The target was an ECF-subfamily RNA polymerase sigma-70 factor from Bacteroidota.

Target sequence: MAEHVNDTFMQQLNQHLGIAHKVCGLYFDDAEEKQDVIQEMLYQLWRSYPGFDGRSKFSTWMYRVCLNTALTYRRKERKHQSQPLSPGHHQIPDEPAGHQEESIKQLHAAIATLSPLNKAVVLLYLEDLRYEEIAQVTGLTKSNVSVRLVRIKKELEKMLKKQENPYSHANPR

Starting minibinder sequence: MSRRPKRTRRRLPRAEFDAIAREFGPRYGLPDEADGLVVAYRVVDPDDPDADEVWEFIFYEVLDDE

Structure prediction before any mutation:
């Protein structure tokens, strides 16, 4: 096997570490579990880099590797663990925050209700990946990505309106 | 088949993280306020220095402080 660790790979990896954190935050809440998943992501990136041919951006390729790693890890952990360790497993203590941070937590909670695949689609959309790139990462067609995003946006709007104004007189008629 | 690298995590106070970032960050073009850094080290077996190369990836992170 040729030398995998070189300045180019390490530079790209370090400049895009945020991808690993964003993907981990999407599927995991426990700090120690996130760290274990990030370590596995580093391994899979290193192992897969010789096959990266540059036809896509490094960031697009990294999203694919990190999402695949996270979903595989989550599937294996659910098979080996029938029960979460504690209710706090899904949450990390935060500082008190103002109304803007509360709105971000409400959005985050709504996204957490989506299927694993739809979570990935919405993450990539919010990170400004083009529909073609989202399709490449997820294995979906571009049109399927478009249809899913329409549906996801409607579901998220419904959830956020319910949370924001639960007794609104503007109920659908 | 590639050898599996050793993977280590280290969570450091900001000052200690910044010292590591000053040493390695320019090589990798890190942003000034990075909160994470991966460094790759070539691991040498002291009992067999001719052993196959093994790499260690150390993931440095800043500890959350209040």

All structures and binding effects described here were predicted by computation rather than measured.

## Trial 1: p.Val38Ala

The mutation p.Val38Ala shortened a valine in the binder's second strand that lay against target Met10, Leu13, Leu17 and Leu42. The variant was inferior by the score and could not be placed confidently. This design probably depended on the valine's hydrophobic bulk.

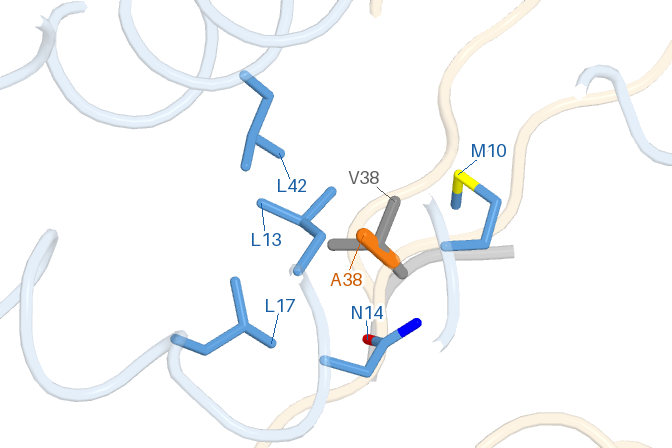
Binder p.Val38Ala, with the old side chain gray, the new one orange, and target Met10, Leu13, Asn14, Leu17 and Leu42 blue. Dashes in these pictures mark polar contacts in a single prediction; the text follows the consensus of the predictions, so the two can differ.

## Trial 2: p.Ala40Ser and p.Phe57Tyr

Hydroxyls were added to binder Ala40, which touched target Val5 and Met10, and third-strand Phe57, which touched target Val5 and Trp46. By the score, the pair was inferior. No reliable complex emerged, possibly because polar groups suited this nonpolar patch poorly.

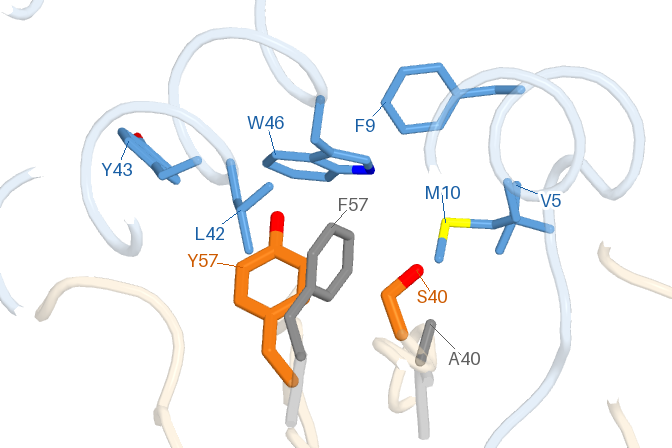
Binder p.Ala40Ser and p.Phe57Tyr near target Val5, Met10 and Trp46.

## Trial 3: p.Pro5Ile and p.Glu66Tyr

Two binder loop residues changed: Pro5, which rested on target Tyr43 and Trp46, and Glu66, which had no lasting contact. The result scored as inferior, and its placement was uncertain. Proline's rigid ring may have held the loop against the aromatics.

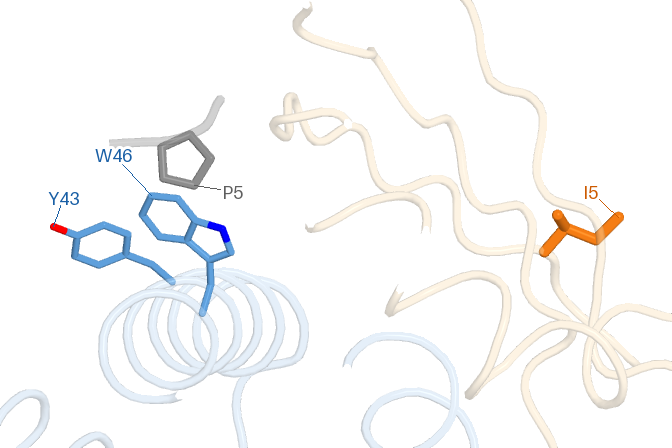
Binder p.Pro5Ile, overlaid on the earlier pose, with target Tyr43 and Trp46.

## Trial 4: p.Arg27Lys

Lysine replaced Arg27 of the binder's helix, which grazed target Asp7. The score was essentially unchanged, so the starting design remained the running best. The lysine kept the positive charge and formed a salt bridge with Asp7, to no evident advantage.

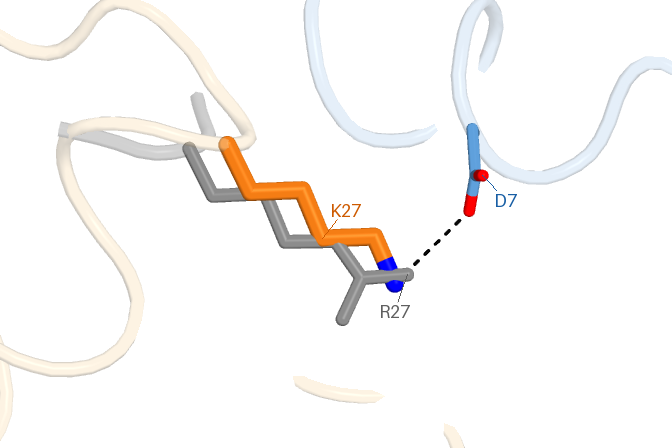
Binder p.Arg27Lys beside target Asp7.

## Trial 5: p.Glu61Lys

This mutation reversed the charge of binder Glu61, a third-strand residue just within reach of target His21 and Gln35. It proved inferior by the score and left no dependable pose. The glutamate's faint contacts did not explain the loss.

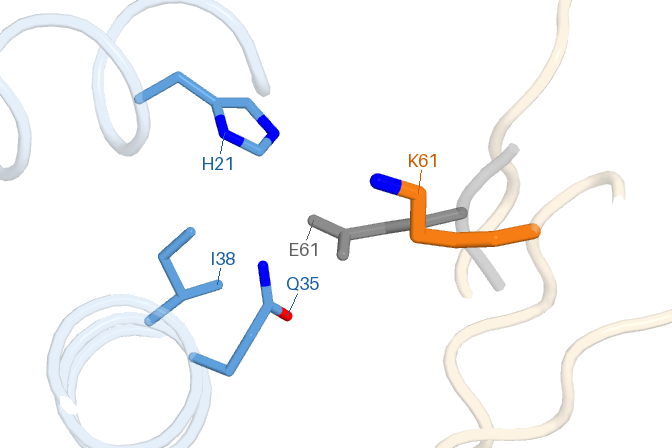
Binder p.Glu61Lys with target His21, Gln35 and Ile38.

## Trial 6: p.Arg4Leu and p.Leu37Phe

Leucine replaced binder loop residue Arg4, which formed a salt bridge with target Glu40 and leaned on Tyr43. Phenylalanine replaced binder Leu37, which brushed target Asn14 and Leu17. The score rated the variant inferior, and its position was unresolved. Either the lost charge pairing or the added bulk could have contributed.

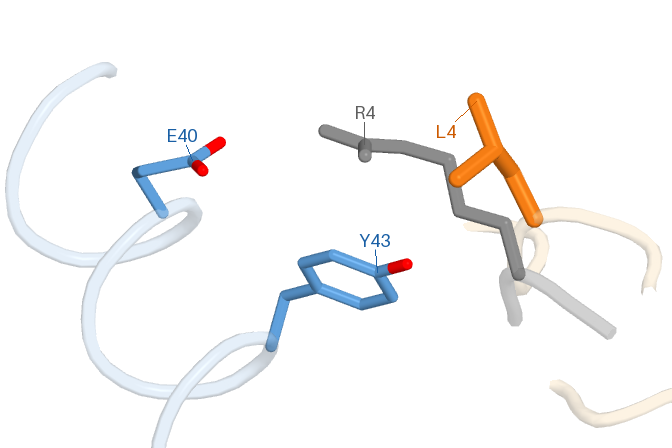
Binder p.Arg4Leu near target Glu40 and Tyr43.

## Trial 7: p.Arg7Lys and p.Ala40Ser

Binder Arg7, in the first strand, lay along target Gln39 and Tyr43, hydrogen-bonded to the Gln39 backbone and paired with Glu40. It became lysine, while binder Ala40, against target Val5 and Met10, became serine. This combination was inferior by the score and had no trustworthy pose. The serine, shared with trial 2, was a plausible but unproven cause.

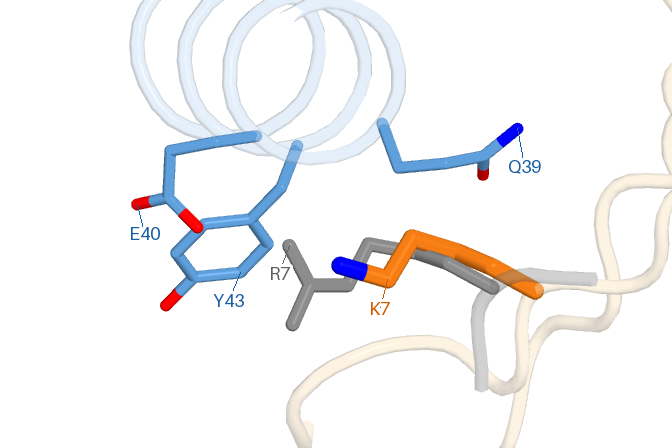
Binder p.Arg7Lys with target Gln39, Glu40 and Tyr43.

## Trial 8: p.Gly36Phe and p.Phe59Leu

Binder Gly36, which skimmed target Leu17, gained a ring, while binder Phe59, which contacted target Leu17, His21, Ile38 and Leu42, lost one. The variant scored level with the running best and was not kept. The new phenylalanine covered target Leu17, Gly18 and His21, whereas the leucine retained only Ile38, so gain and loss may have cancelled.

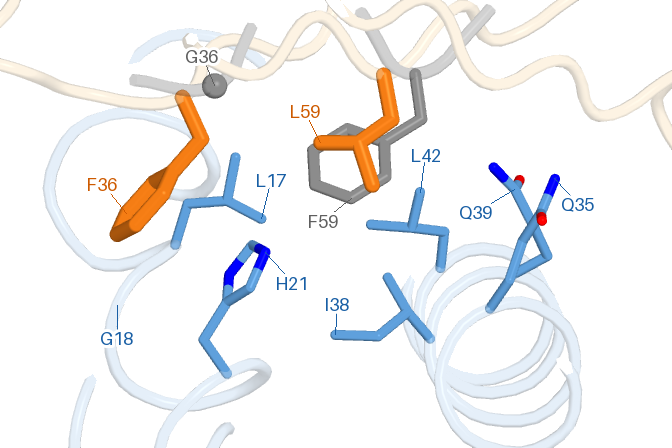
Binder p.Gly36Phe and p.Phe59Leu near target Leu17, Gly18, His21, Ile38 and Leu42.

## Trial 9: p.Glu61Leu

Binder Glu61, at the fringe of target His21 and Gln35, became nonpolar leucine. The outcome was inferior by the score, with no secure placement. As lysine had also fared poorly, the negative charge may have mattered, although the contacts did not show why.

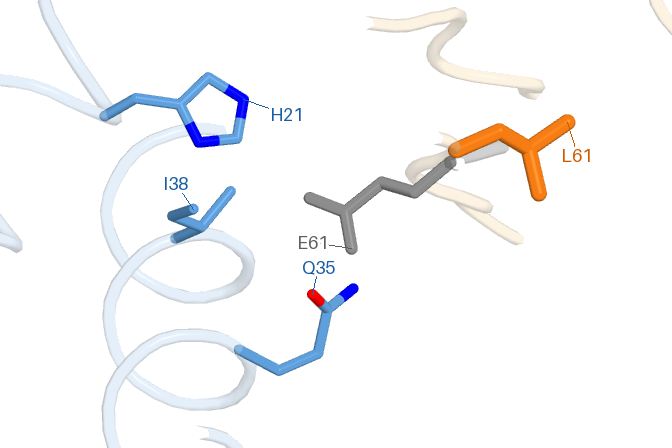
Binder p.Glu61Leu, overlaid on the earlier pose, with target His21, Gln35 and Ile38.

## Trial 10: p.Arg3Tyr and p.Glu61Pro

Both mutated binder residues made only glancing contact, Arg3 with target Trp46 and Glu61 with target His21 and Gln35. The pair scored as inferior and yielded no convincing complex. Proline removed the charge and may also have distorted the third strand, but its effect was not isolated.

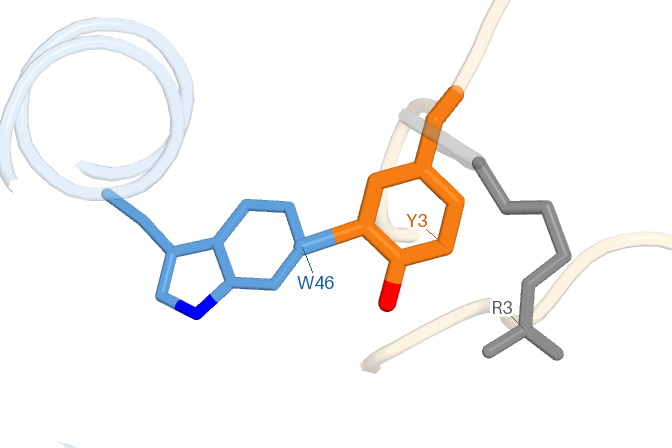
Binder p.Arg3Tyr beside target Trp46.

## Trial 11: p.Arg7Phe and p.Gly36Ser

Phenylalanine replaced binder Arg7, which engaged target Gln39, Glu40 and Tyr43, and serine replaced binder Gly36, near target Leu17. The variant was far superior by the score and became the running best.

The phenylalanine gave up the salt bridge and settled against target Leu42 and Tyr43. The serine only grazed target Leu17 and His21, and binder Phe59 lost its His21 contact. An aromatic ring probably suited the leucine and tyrosine surface, though neither mutation could be credited alone.

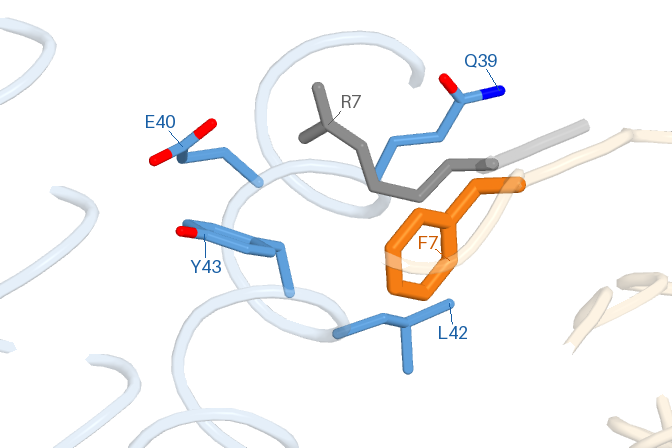
Binder p.Arg7Phe with target Gln39, Glu40, Leu42 and Tyr43.

## Trial 12: p.Gly29Tyr and p.Phe57Met

Binder loop residue Gly29, close to target Gln15, became tyrosine, and binder Phe57, against target Val5, Met10 and Trp46, became methionine. The score was comparable, and neither was retained. The tyrosine reached target Gln11, while the methionine kept only Trp46. Added packing, including binder Trp55 on target Trp46, may have offset the lost ring.

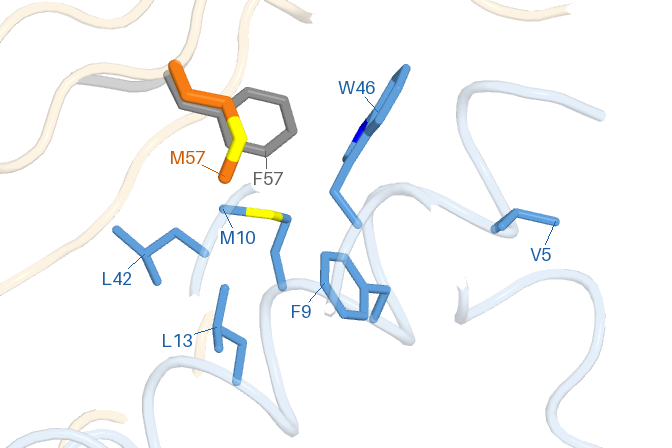
Binder p.Phe57Met near target Val5, Met10 and Trp46.

## Trial 13: p.Val38Ala and p.Tyr41Asp

Binder Val38, still against target Met10, Leu13, Leu17 and Leu42, became alanine, and binder Tyr41, without a stable contact, became aspartate. By the score, this was inferior to the running best. The alanine kept a backbone hydrogen bond to target Asn14 but lost the packing, and the aspartate found no steady partner. Reduced packing or aspartate's poor fit to strands could have been responsible.

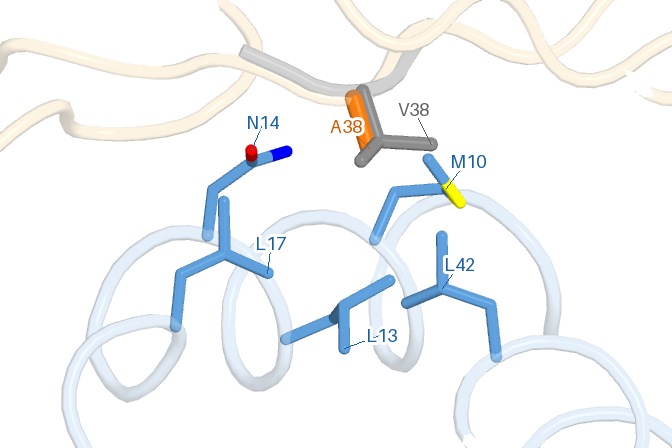
Binder p.Val38Ala with target Met10, Leu13, Asn14, Leu17 and Leu42.

## Trial 14: p.Ser36Gly and p.Phe57Tyr

Binder Ser36, lightly touching target Leu17 and His21, reverted to glycine, and binder Phe57, on target Val5, Met10 and Trp46, became tyrosine. The score placed the variant as far inferior. The glycine only skimmed Leu17, and the tyrosine lost Val5. A more flexible strand or a poorly accommodated hydroxyl might explain the drop, the latter agreeing with trial 2.

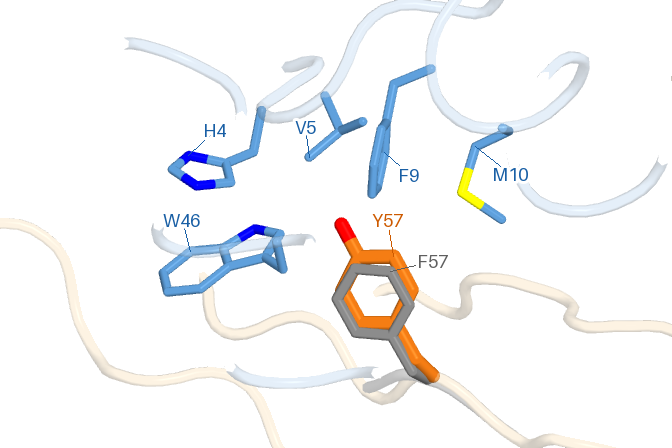
Binder p.Phe57Tyr near target Val5, Phe9, Met10 and Trp46.

## Trial 15: p.Arg27Trp

Tryptophan replaced binder Arg27, which by then formed a salt bridge with target Asp7 and a backbone hydrogen bond to Gln11. This single mutation was superior by the score and was carried forward.

The backbone bond survived, and the ring lay against target His4 and Asn6. New hydrogen bonds joined binder Tyr28, Ser36 and Ala40 to target His4, His21 and Val5, respectively, although binder Phe57 lost Val5. The broad indole probably helped seat the target's N-terminal loop against the binder.

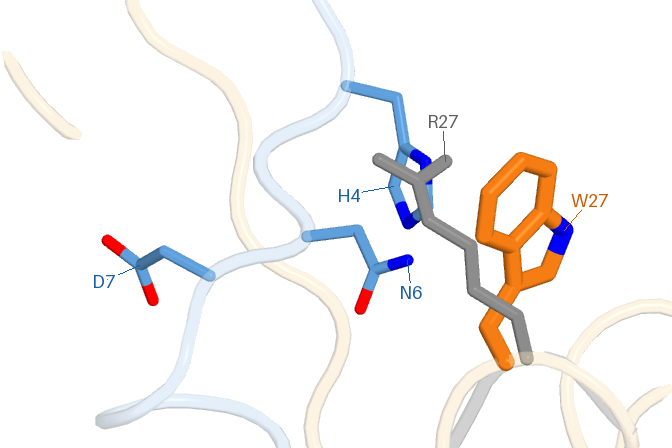
Binder p.Arg27Trp with target His4, Asn6 and Asp7.

## Trial 16: p.Arg11Phe and p.Val43Ile

These strand mutations altered binder Arg11, which had no persistent contact, and binder Val43, which touched target Ala2. With the score about the same, the running best stood. The phenylalanine met target Gln35, while the isoleucine only brushed target Met1 and Ala2, suggesting an even trade of peripheral contacts.

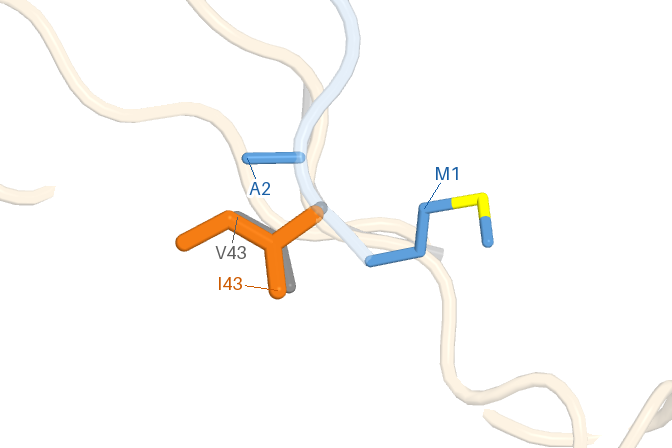
Binder p.Val43Ile beside target Met1 and Ala2.

## Trial 17: p.Val38Ser and p.Ala40Phe

Serine replaced binder Val38 amid target Met10, Leu13, Leu17 and Leu42. Phenylalanine replaced binder Ala40, which touched target Met10 and bonded backbone to backbone with Val5. The variant was far inferior by the score and could not be positioned reliably. A hydroxyl among hydrophobic residues, a ring crowding the backbone pairing, or both were likely causes.

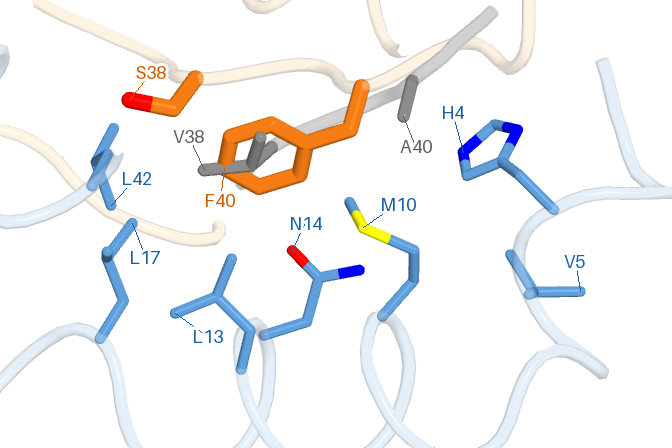
Binder p.Val38Ser and p.Ala40Phe near target Val5, Met10, Leu13, Leu17 and Leu42.

## Trial 18: p.Pro46Phe and p.Phe59Pro

Binder loop residue Pro46, which scarcely reached target Met1, swapped identities with binder Phe59, which lay on target Leu17, His21, Ile38 and Leu42. The exchange scored as far inferior, with no credible pose. The new proline probably sacrificed that packing and disrupted the third strand, though the loop mutation may have contributed.

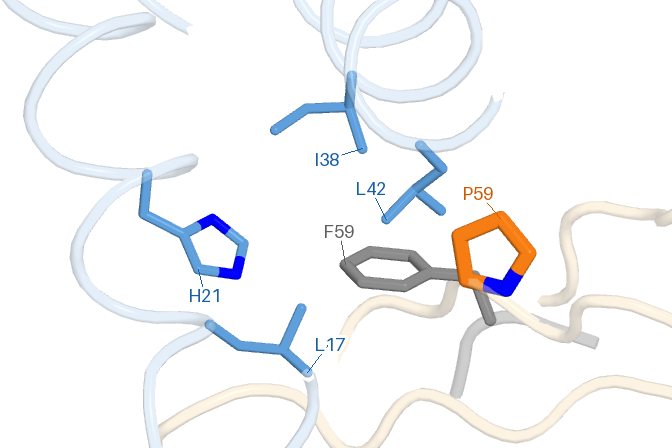
Binder p.Phe59Pro, overlaid on the earlier pose, with target Leu17, His21, Ile38 and Leu42.

## Trial 19: p.Val38Ala and p.Arg42Pro

Alanine replaced binder Val38, against target Met10, Leu13, Leu17 and Leu42. Proline replaced binder Arg42, in the same strand, which touched target Val5 and bonded to the backbone of Glu3. The pair was superior by the score and became the running best.

The alanine kept only its backbone bond to target Asn14, and the proline just grazed Glu3 and Val5. Elsewhere, binder Trp55 gained target Phe9 and Met10, and binder Val39 gained target His4. Because p.Val38Ala had been inferior alone, the gain probably depended on context, perhaps repacking allowed by the proline or by binder Trp27.

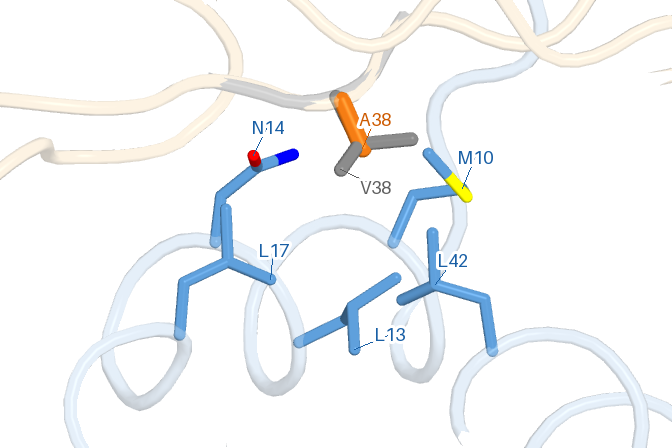
Binder p.Val38Ala among target Met10, Leu13, Asn14, Leu17 and Leu42.

## The resulting design

The overall best design carried p.Arg7Phe, p.Arg27Trp, p.Gly36Ser, p.Val38Ala and p.Arg42Pro. It was far superior to the start by the score, and its interface was predicted with confidence.

Final sequence: MSRRPKFTRRRLPRAEFDAIAREFGPWYGLPDEADSLAVAYPVVDPDDPDADEVWEFIFYEVLDDE

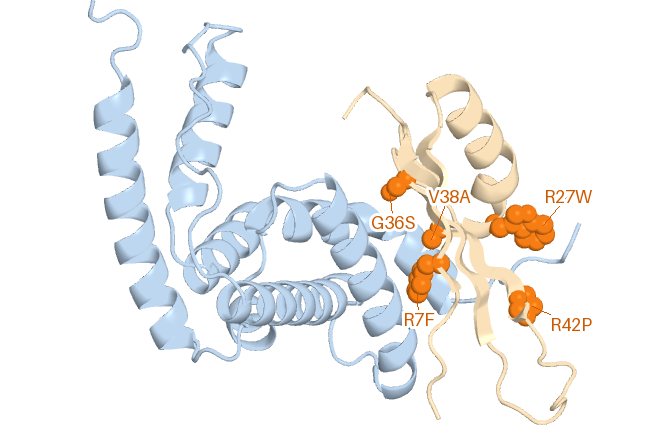
The final complex, with the target pale blue, the binder pale orange and side chains differing from the start as orange spheres.

The predictions favored aromatic binder residues along the target's helices: Phe7 against Leu42 and Tyr43, Trp55 and Phe57 against Met10 and Trp46, and Phe59 against Leu17, His21, Ile38 and Leu42. At the target's N-terminal loop, they favored binder Trp27 beside Tyr28, with a small, nonpolar Ala40 pairing with the backbone. Binder Arg4, Pro5 and Ser36 supplied a salt bridge, loop packing and a hydrogen bond, respectively. Binder position 38 suited valine or, in the final context only, alanine.

The predictions disfavored replacing binder Glu61. On the weaker evidence of paired mutations, they also disfavored hydroxyls at binder positions 38, 40 and 57, bulk at 40, and proline in the third strand.